Substitutions in a nanobody against an AlpA family transcriptional regulator

The surface covered by this nanobody was largely helical, a patch of nonpolar side chains bordered by charged ones. It belonged to an AlpA family transcriptional regulator from Acuticoccus, possibly one domain of the full protein. All structures here were computed, and each outcome reflects a prediction about the interface, not a measured affinity.

Target sequence: MERAVMDIDHNALRPITVQLKDAHKMIGIGRTSFYDLMKRPEFPRPVEIIPGRKSFVVSEIEQWVASRLAARGEAA

Starting nanobody: QVQLVETGGGLVQAGGSLRLSCAASGNTDSLNVMGWFRQAPGKQRELVAAIFGDGRISYADSVKGRFTISRDNTKGSVYLQMNSLKPEDTAVYYCAALEISRDARETNYWGRGTQVTVSS

Predicted structure:
């Protein structure tokens, strides 16, 4: 692979992970609320991309949000 | 607490364009994610596009490159520009929003929907 792809097109720099300290901003909530979401078994789990730095896979957060956006009255 | 009202649906020929608008009223400051779903008769409702609290946008594969979602944060309004429409885009389109409270409770809101019909 390396080499044929011309380069870092604009989509090659799309973040596929978001650091734990910033992930709450992706949803637009505060950190305390985000940590409460992290307690849920179905909420995505962070991974360590490099030692000491936990991140979430962006697509996993997106899928979780889409499932909650689609739920009608189920969370009650 | 929050009401969502869609406008802009209608009948259009294949290849045409429509722009849907979703007006949000009430306590819209608390809406974290907004988006559009669609449902054709007899089918499951599917996500079309969503815009997140940080401005990130996600599209269903079937509409990428043809539809564009945008949001006016000051008004809480969301728009869906639909270009290059196909008969399979025929559906009722719903505006939806997700609120996550400080105690991490979710509330989702739905508009009543607007019909989009694409004729061949």
């Amino acid at each position: 692979m390396e080499r044929a792809v011309m380069d870092i097109d604009h989509n090659a720099l799309r973040p596929i992970t978001v650091q734990l300290k910033d992930a709450h901003k992706m949803i637009g909530i505060g950190r305390t609320s985000f940590y409460d979401l992290m307690k849920r078994p179905e909420f995505p789990r962070p991974v360590e991309i490099i030692p000491g730095r936990k991140s979430f896979v962006v697509s996993e957060i997106e899928q979780w949000v889409a499932s909650r956006l689609a739920a009608r009255g189920e969370a009650a | 607490q929050v009401q969502l009202v869609e406008t802009g649906g209608g009948l259009v020929q294949a290849g045409g364009s429509l722009r849907l608008s979703c007006a949000a009223s009430g306590n819209t400051d608390s809406l974290n994610v907004m988006g559009w779903f669609r449902q054709a008769p007899g089918k499951q409702r599917e996500l079309v596009a969503a815009i997140f609290g940080d401005g990130r946008i996600s599209y269903a594969d079937s509409v990428k490159g043809r539809f564009t979602i945008s949001r006016d944060n000051t008004k809480g309004s969301v728009y869906l520009q639909m270009n290059s429409l196909k008969p399979e885009d025929t559906a009722v389109y719903y505006c939806a929003a997700l609120e996550i409270s400080r105690d991490a409770r979710e509330t989702n809101y739905w508009g009543r929907g607007t019909q989009v019909t694409v004729s061949s």

Residues are numbered sequentially along each chain, not by an antibody scheme. At the start, the nanobody's CDR2 loop lay against target Lys25, Met26, Glu62 and Val65, while CDR3 reached Ile29, Arg40, Trp64 and Arg68. CDR1 met target Ile27, and framework residues covered Leu69 and Ala70. Each variant was built on the baseline, the best design up to that point, and compared with it. Every substitution was in the nanobody.

1. The first variant had isoleucine in place of Gly35 in CDR1, with arginine in place of Phe52 and lysine in place of Asp54 in CDR2. Gly35 had grazed target Leu69, Phe52 had packed against Met26, Glu62 and Val65, and Asp54 had rested on Lys25 and Met26, with a backbone hydrogen bond to Lys25. The result was a large predicted loss, and no reliable binding arrangement emerged. Charge on a mostly nonpolar patch, or lysine beside lysine, may have been costly, but no single substitution could be blamed.

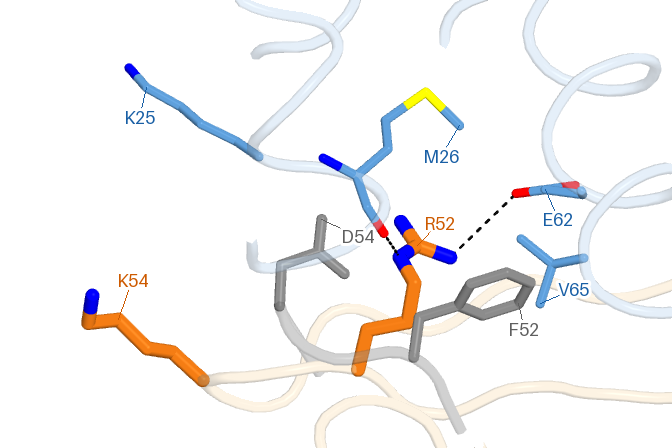
Arginine in place of Phe52 and lysine in place of Asp54 near target Lys25, Met26, Glu62 and Val65, with old side chains gray, new ones orange and target residues blue. Each close-up shows one of several predicted models, with close polar atoms joined by dashes; the discussion ignores those that don't recur across predictions.

2. Tyrosine in place of Arg56 changed a CDR2 residue that had packed only on target Met26. This was predicted to boost binding, and the variant became the baseline. The tyrosine lay against target Arg14, Met26, Val58 and Glu62 and hydrogen-bonded to Glu62, which nanobody Ser58 now touched too. A broad ring tipped with a hydroxyl probably suited this mix of nonpolar and charged groups.

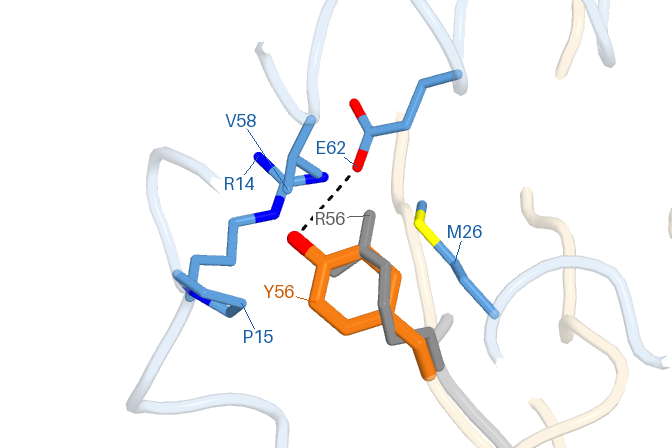
Tyrosine in place of Arg56, with target Arg14, Met26, Val58 and Glu62.

3. Aspartate in place of Ser101 altered a CDR3 position that had only brushed target Ser33. Predicted binding was essentially unchanged, so the baseline stayed. The new residue hydrogen-bonded to Ser33 through its backbone, which suggested that the acidic side chain itself added little.

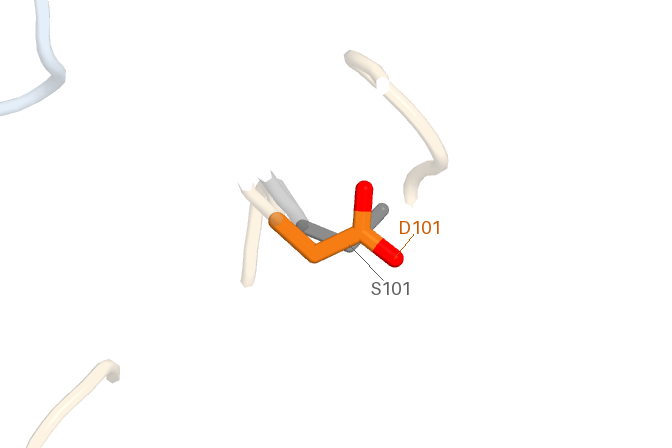
Aspartate in place of Ser101, with no target residue close enough to be drawn.

4. Glutamate in place of Arg105 reversed a CDR3 charge at the fringe of target Arg40. The complex was predicted to be about as stable as before, and the substitution was not kept. Glutamate likewise made only glancing contact with Arg40, apparently too little for the opposite charges to matter.

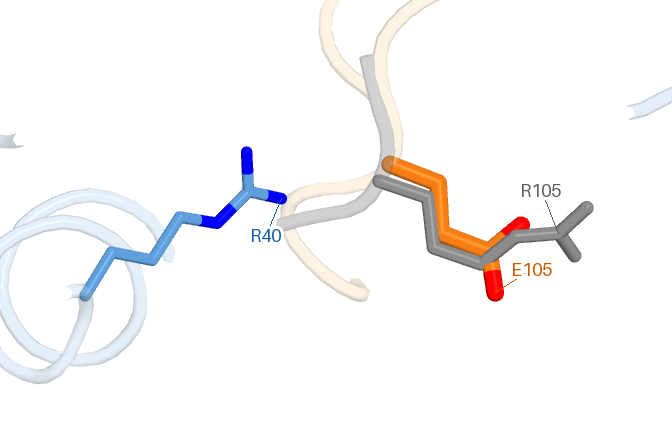
Glutamate in place of Arg105, beside target Arg40.

5. This variant combined isoleucine in place of Val33, glycine in place of Asp54 and arginine in place of Tyr56. Val33, in CDR1, had touched target Val65, Asp54 had lain on Lys25 and Met26, and Tyr56 had spanned Arg14, Met26, Val58 and Glu62. Together they were predicted to diminish binding. Isoleucine reached Leu69 as well and arginine formed a salt bridge with Glu62, but glycine hardly met the target and the ring's wider packing was gone. Nanobody Ser58 and Ile100 also lost contacts. Given variant 2, removing the tyrosine plausibly contributed.

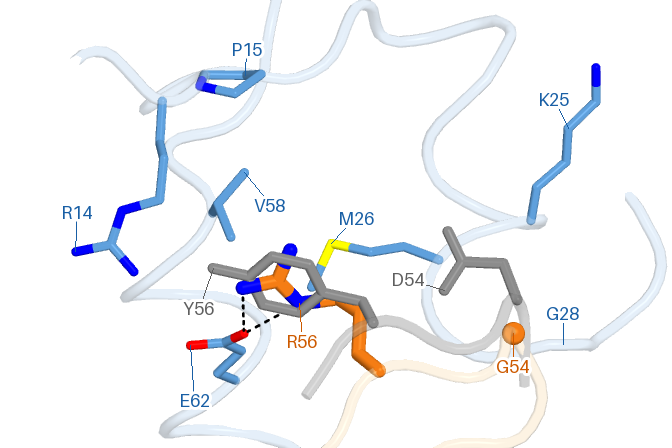
Arginine in place of Tyr56 and glycine in place of Asp54, with target Arg14, Lys25, Met26, Val58 and Glu62.

6. Aspartate in place of Asn108 changed a CDR3 residue that had hydrogen-bonded to the backbone of target Arg68, Leu69 and Ala71. It was predicted to destabilize the complex severely, and the nanobody could not be placed with confidence. Asparagine can donate hydrogen bonds, whereas charged aspartate only accepts them. The backbone carbonyls exposed near the end of this target helix would probably have repelled it.

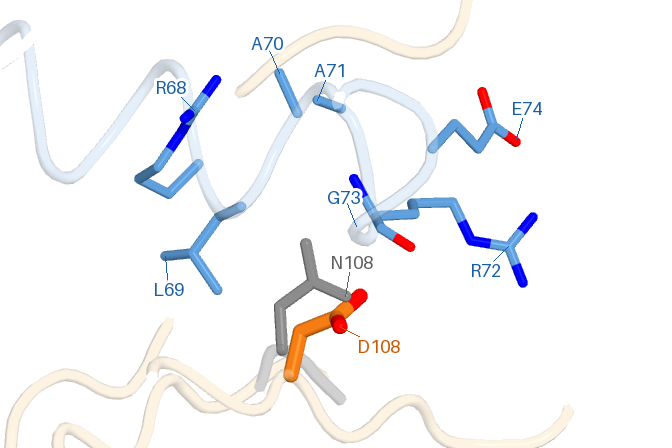
Aspartate in place of Asn108, beside target Arg68 through Glu74.

7. Arginine in place of Gly55 added a long side chain where CDR2 had just skimmed target His10. A predicted loss followed. The arginine found no lasting partner, while nanobody Asp54 lost its packing on target Met26 and Tyr56 lost its hold on Glu62. Glycine allows backbone angles that other residues resist, so replacing it may have distorted the loop.

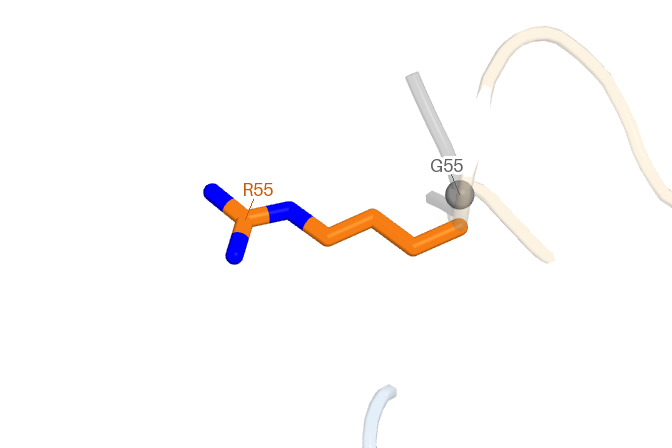
Arginine in place of Gly55, with no target residue near enough to be drawn.

8. Methionine in place of Glu106 removed a CDR3 charge that had formed salt bridges with target Arg40 and Arg68 and packed against the latter. The change was predicted to diminish binding. Methionine lay against both arginines and Trp64, but nanobody Ile100 slipped off Trp64 and Asn108 lost its bond to Ala71. Nonpolar packing seemed a poor exchange for two salt bridges.

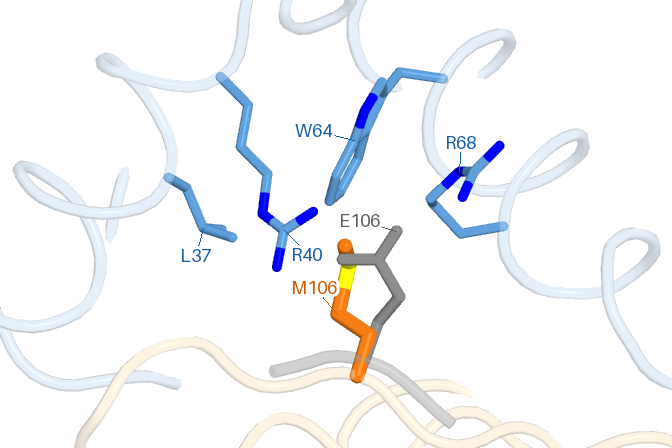
Methionine in place of Glu106, among target Leu37, Arg40, Trp64 and Arg68.

9. Phenylalanine in place of Asp54 put a ring where CDR2 had rested on target Lys25 and Met26. This was predicted to destabilize the complex. Although larger, phenylalanine touched only Lys25. Losing the Met26 contact, and a negative charge near the lysine, may explain the result.

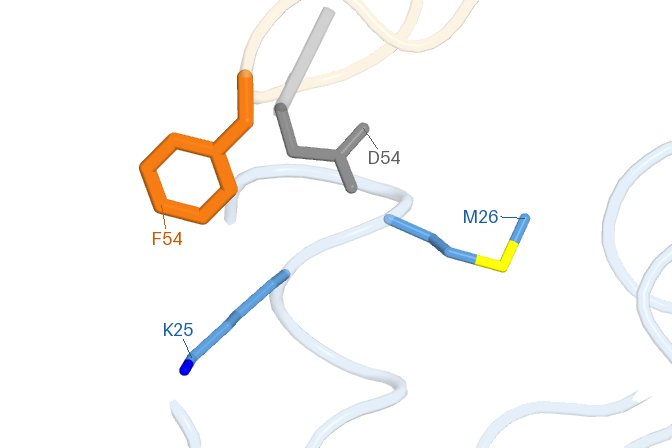
Phenylalanine in place of Asp54, with target Lys25 and Met26.

10. Leucine in place of Ile100 moved the branch point of a CDR3 side chain that had packed on target Ile29 and Trp64. The outcome was a predicted loss. Leucine kept Ile29 but no longer reached Trp64. The two side chains are equal in size and similarly nonpolar, so shape was the likely difference.

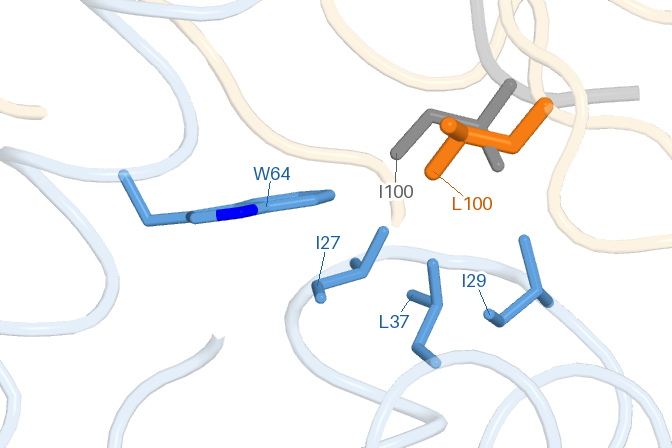
Leucine in place of Ile100, with target Ile27, Ile29, Leu37 and Trp64.

11. Phenylalanine in place of Tyr56 came with leucine in place of Ile100 and threonine in place of Ser101. The tyrosine had covered target Arg14, Met26, Val58 and Glu62, hydrogen-bonding to the last; the isoleucine had met Ile29 and Trp64; and the serine had grazed Ser33. The set was predicted to diminish binding sharply, leaving no dependable model of the complex. Leucine had already been unfavorable alone, and losing the tyrosine hydroxyl may have compounded that, though the other two substitutions were never tried singly.

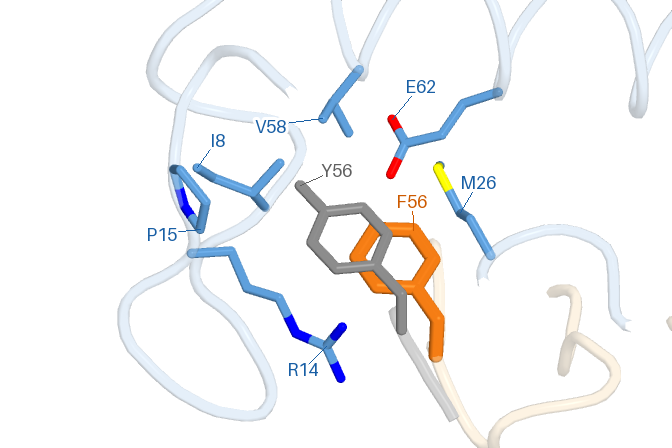
Phenylalanine in place of Tyr56, with target Arg14, Met26, Val58 and Glu62.

12. Tyrosine in place of Asn108 replaced the amide that had bonded to the backbone of target Arg68, Leu69 and Ala71. The predicted loss was large, and the binding arrangement became uncertain. Tyrosine can donate a hydrogen bond, but its hydroxyl sits beyond a bulky ring, probably too far out for a site so close to the target backbone.

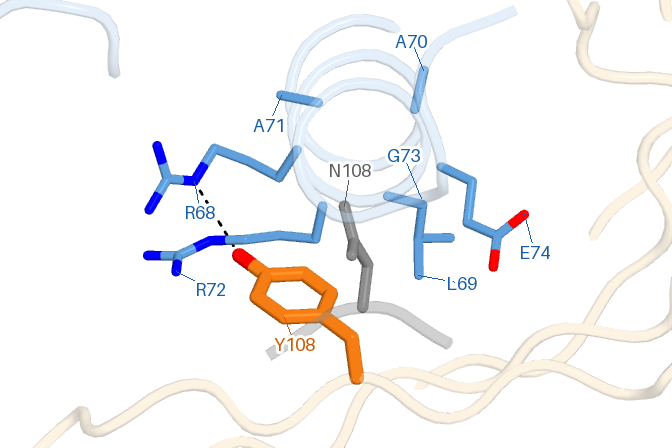
Tyrosine in place of Asn108, beside target Arg68 through Glu74.

13. Aspartate in place of Glu106 shortened the side chain that had paired with target Arg40 and Arg68. It was predicted to stabilize the complex and was carried into the new baseline. Both salt bridges survived, and the surrounding contacts shifted. Nanobody Arg102 traded its backbone bond to target Ser33 for packing there and gained a salt bridge with Asp36. The backbone of nanobody Ser101 bonded to Arg40, while Ala104 gave up that bond and its contact with Leu37. The shorter acid may have let CDR3 settle more favorably.

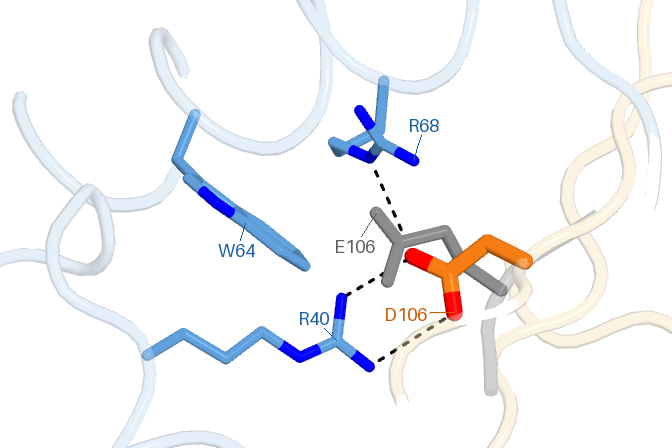
Aspartate in place of Glu106, with target Arg40, Trp64 and Arg68.

14. Lysine in place of Ser58 altered a CDR2 residue that by now both touched and hydrogen-bonded to target Glu62. Binding was predicted to diminish. Lysine did form a salt bridge with Glu62, so the local contacts did not explain the outcome. Elsewhere, nanobody Arg45 came near target Arg72, a possible source of repulsion.

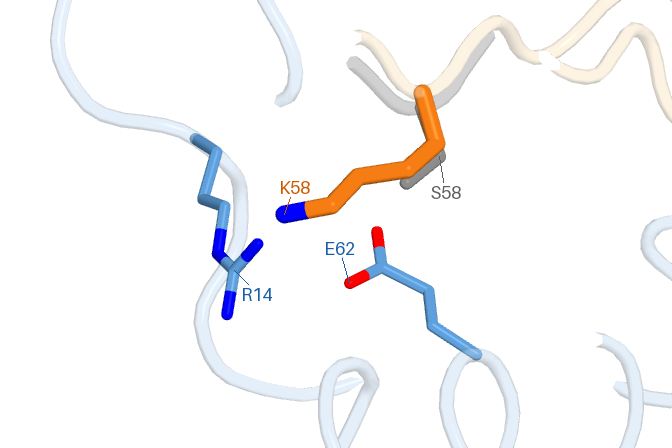
Lysine in place of Ser58, with target Arg14 and Glu62.

15. Tyrosine in place of Asp106 exchanged the partner of target Arg40 and Arg68 for a neutral ring. This brought a predicted loss. Tyrosine packed on Leu37, Arg40, Trp64 and Arg68 and hydrogen-bonded to Glu42, but the salt bridges vanished and neighboring CDR3 contacts rearranged. As with methionine, added packing apparently could not replace the negative charge.

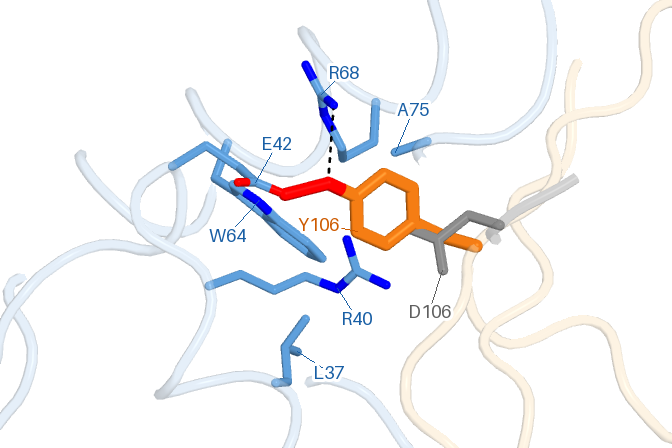
Tyrosine in place of Asp106, among target Leu37, Arg40, Glu42, Trp64 and Arg68.

16. This variant had tyrosine in place of Phe52, alanine in place of Gly53 and serine in place of Asn108. Phe52 had packed on target Met26, Glu62 and Val65, Gly53 had made a backbone hydrogen bond with Met26, and Asn108 had bonded to the backbone of Arg68, Leu69 and Ala71. The combination gave a predicted gain and became the baseline. Tyrosine retained Met26 and Val65, alanine kept the backbone bond and added packing on Ile27, and serine touched Leu69 and bonded to its backbone. Nanobody Asn32 gained a bond to target Ile27, Leu47 reached Ala66, and Ile100 moved from Ile29 to Ile27, while Asp54 and Ser58 each lost a hydrogen bond. Closer packing around Ile27 may have helped, but the credit could not be divided.

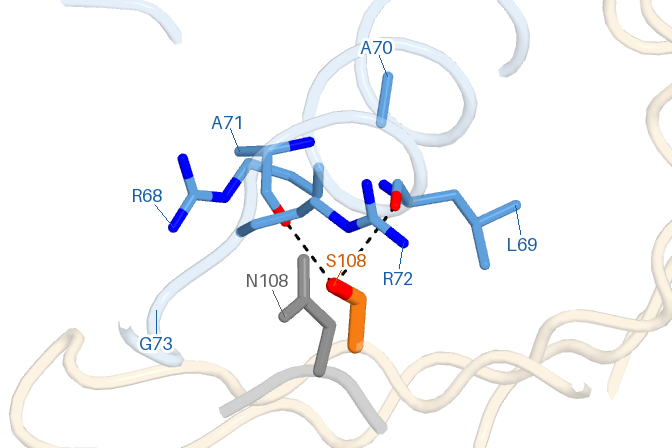
Serine in place of Asn108, beside target Arg68 through Gly73.

Variant 16 was the best design overall, with a confidently modelled interface and a large predicted gain over the start. It carried Tyr52, Ala53, Tyr56, Asp106 and Ser108.

Final nanobody: QVQLVETGGGLVQAGGSLRLSCAASGNTDSLNVMGWFRQAPGKQRELVAAIYADGYISYADSVKGRFTISRDNTKGSVYLQMNSLKPEDTAVYYCAALEISRDARDTSYWGRGTQVTVSS

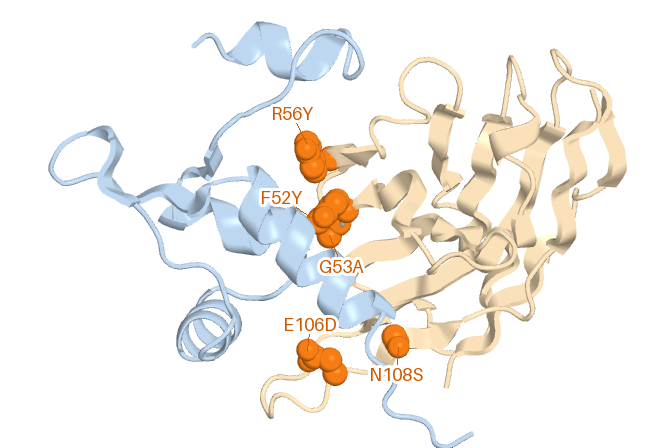
The final complex, with the target pale blue, the nanobody pale orange and the side chains that differ from the start as orange spheres.

The predictions favored a binder that covered the target's nonpolar residues closely. Aromatic rings at nanobody positions 52 and 56 lay over target Met26, Val58 and Val65, with the Tyr56 hydroxyl serving Glu62. Isoleucine at nanobody position 100 fitted against target Trp64 and, in the end, Ile27. The preferred CDR2 turn held a small residue at 53, aspartate at 54 and glycine at 55.

The polar border called for specific partners. Target Arg40 and Arg68 favored an acid at nanobody position 106, aspartate above glutamate, and target Asp36 paired with nanobody Arg102. The backbone around target Leu69 suited a small, neutral hydrogen-bond donor at position 108, such as asparagine or serine. The predictions argued against aspartate or a bulky ring at 108, neutral bulk at 106, leucine at 100, phenylalanine at 54, arginine at 55 and lysine at 58, while the charge changes tried at 101 and 105 made little difference.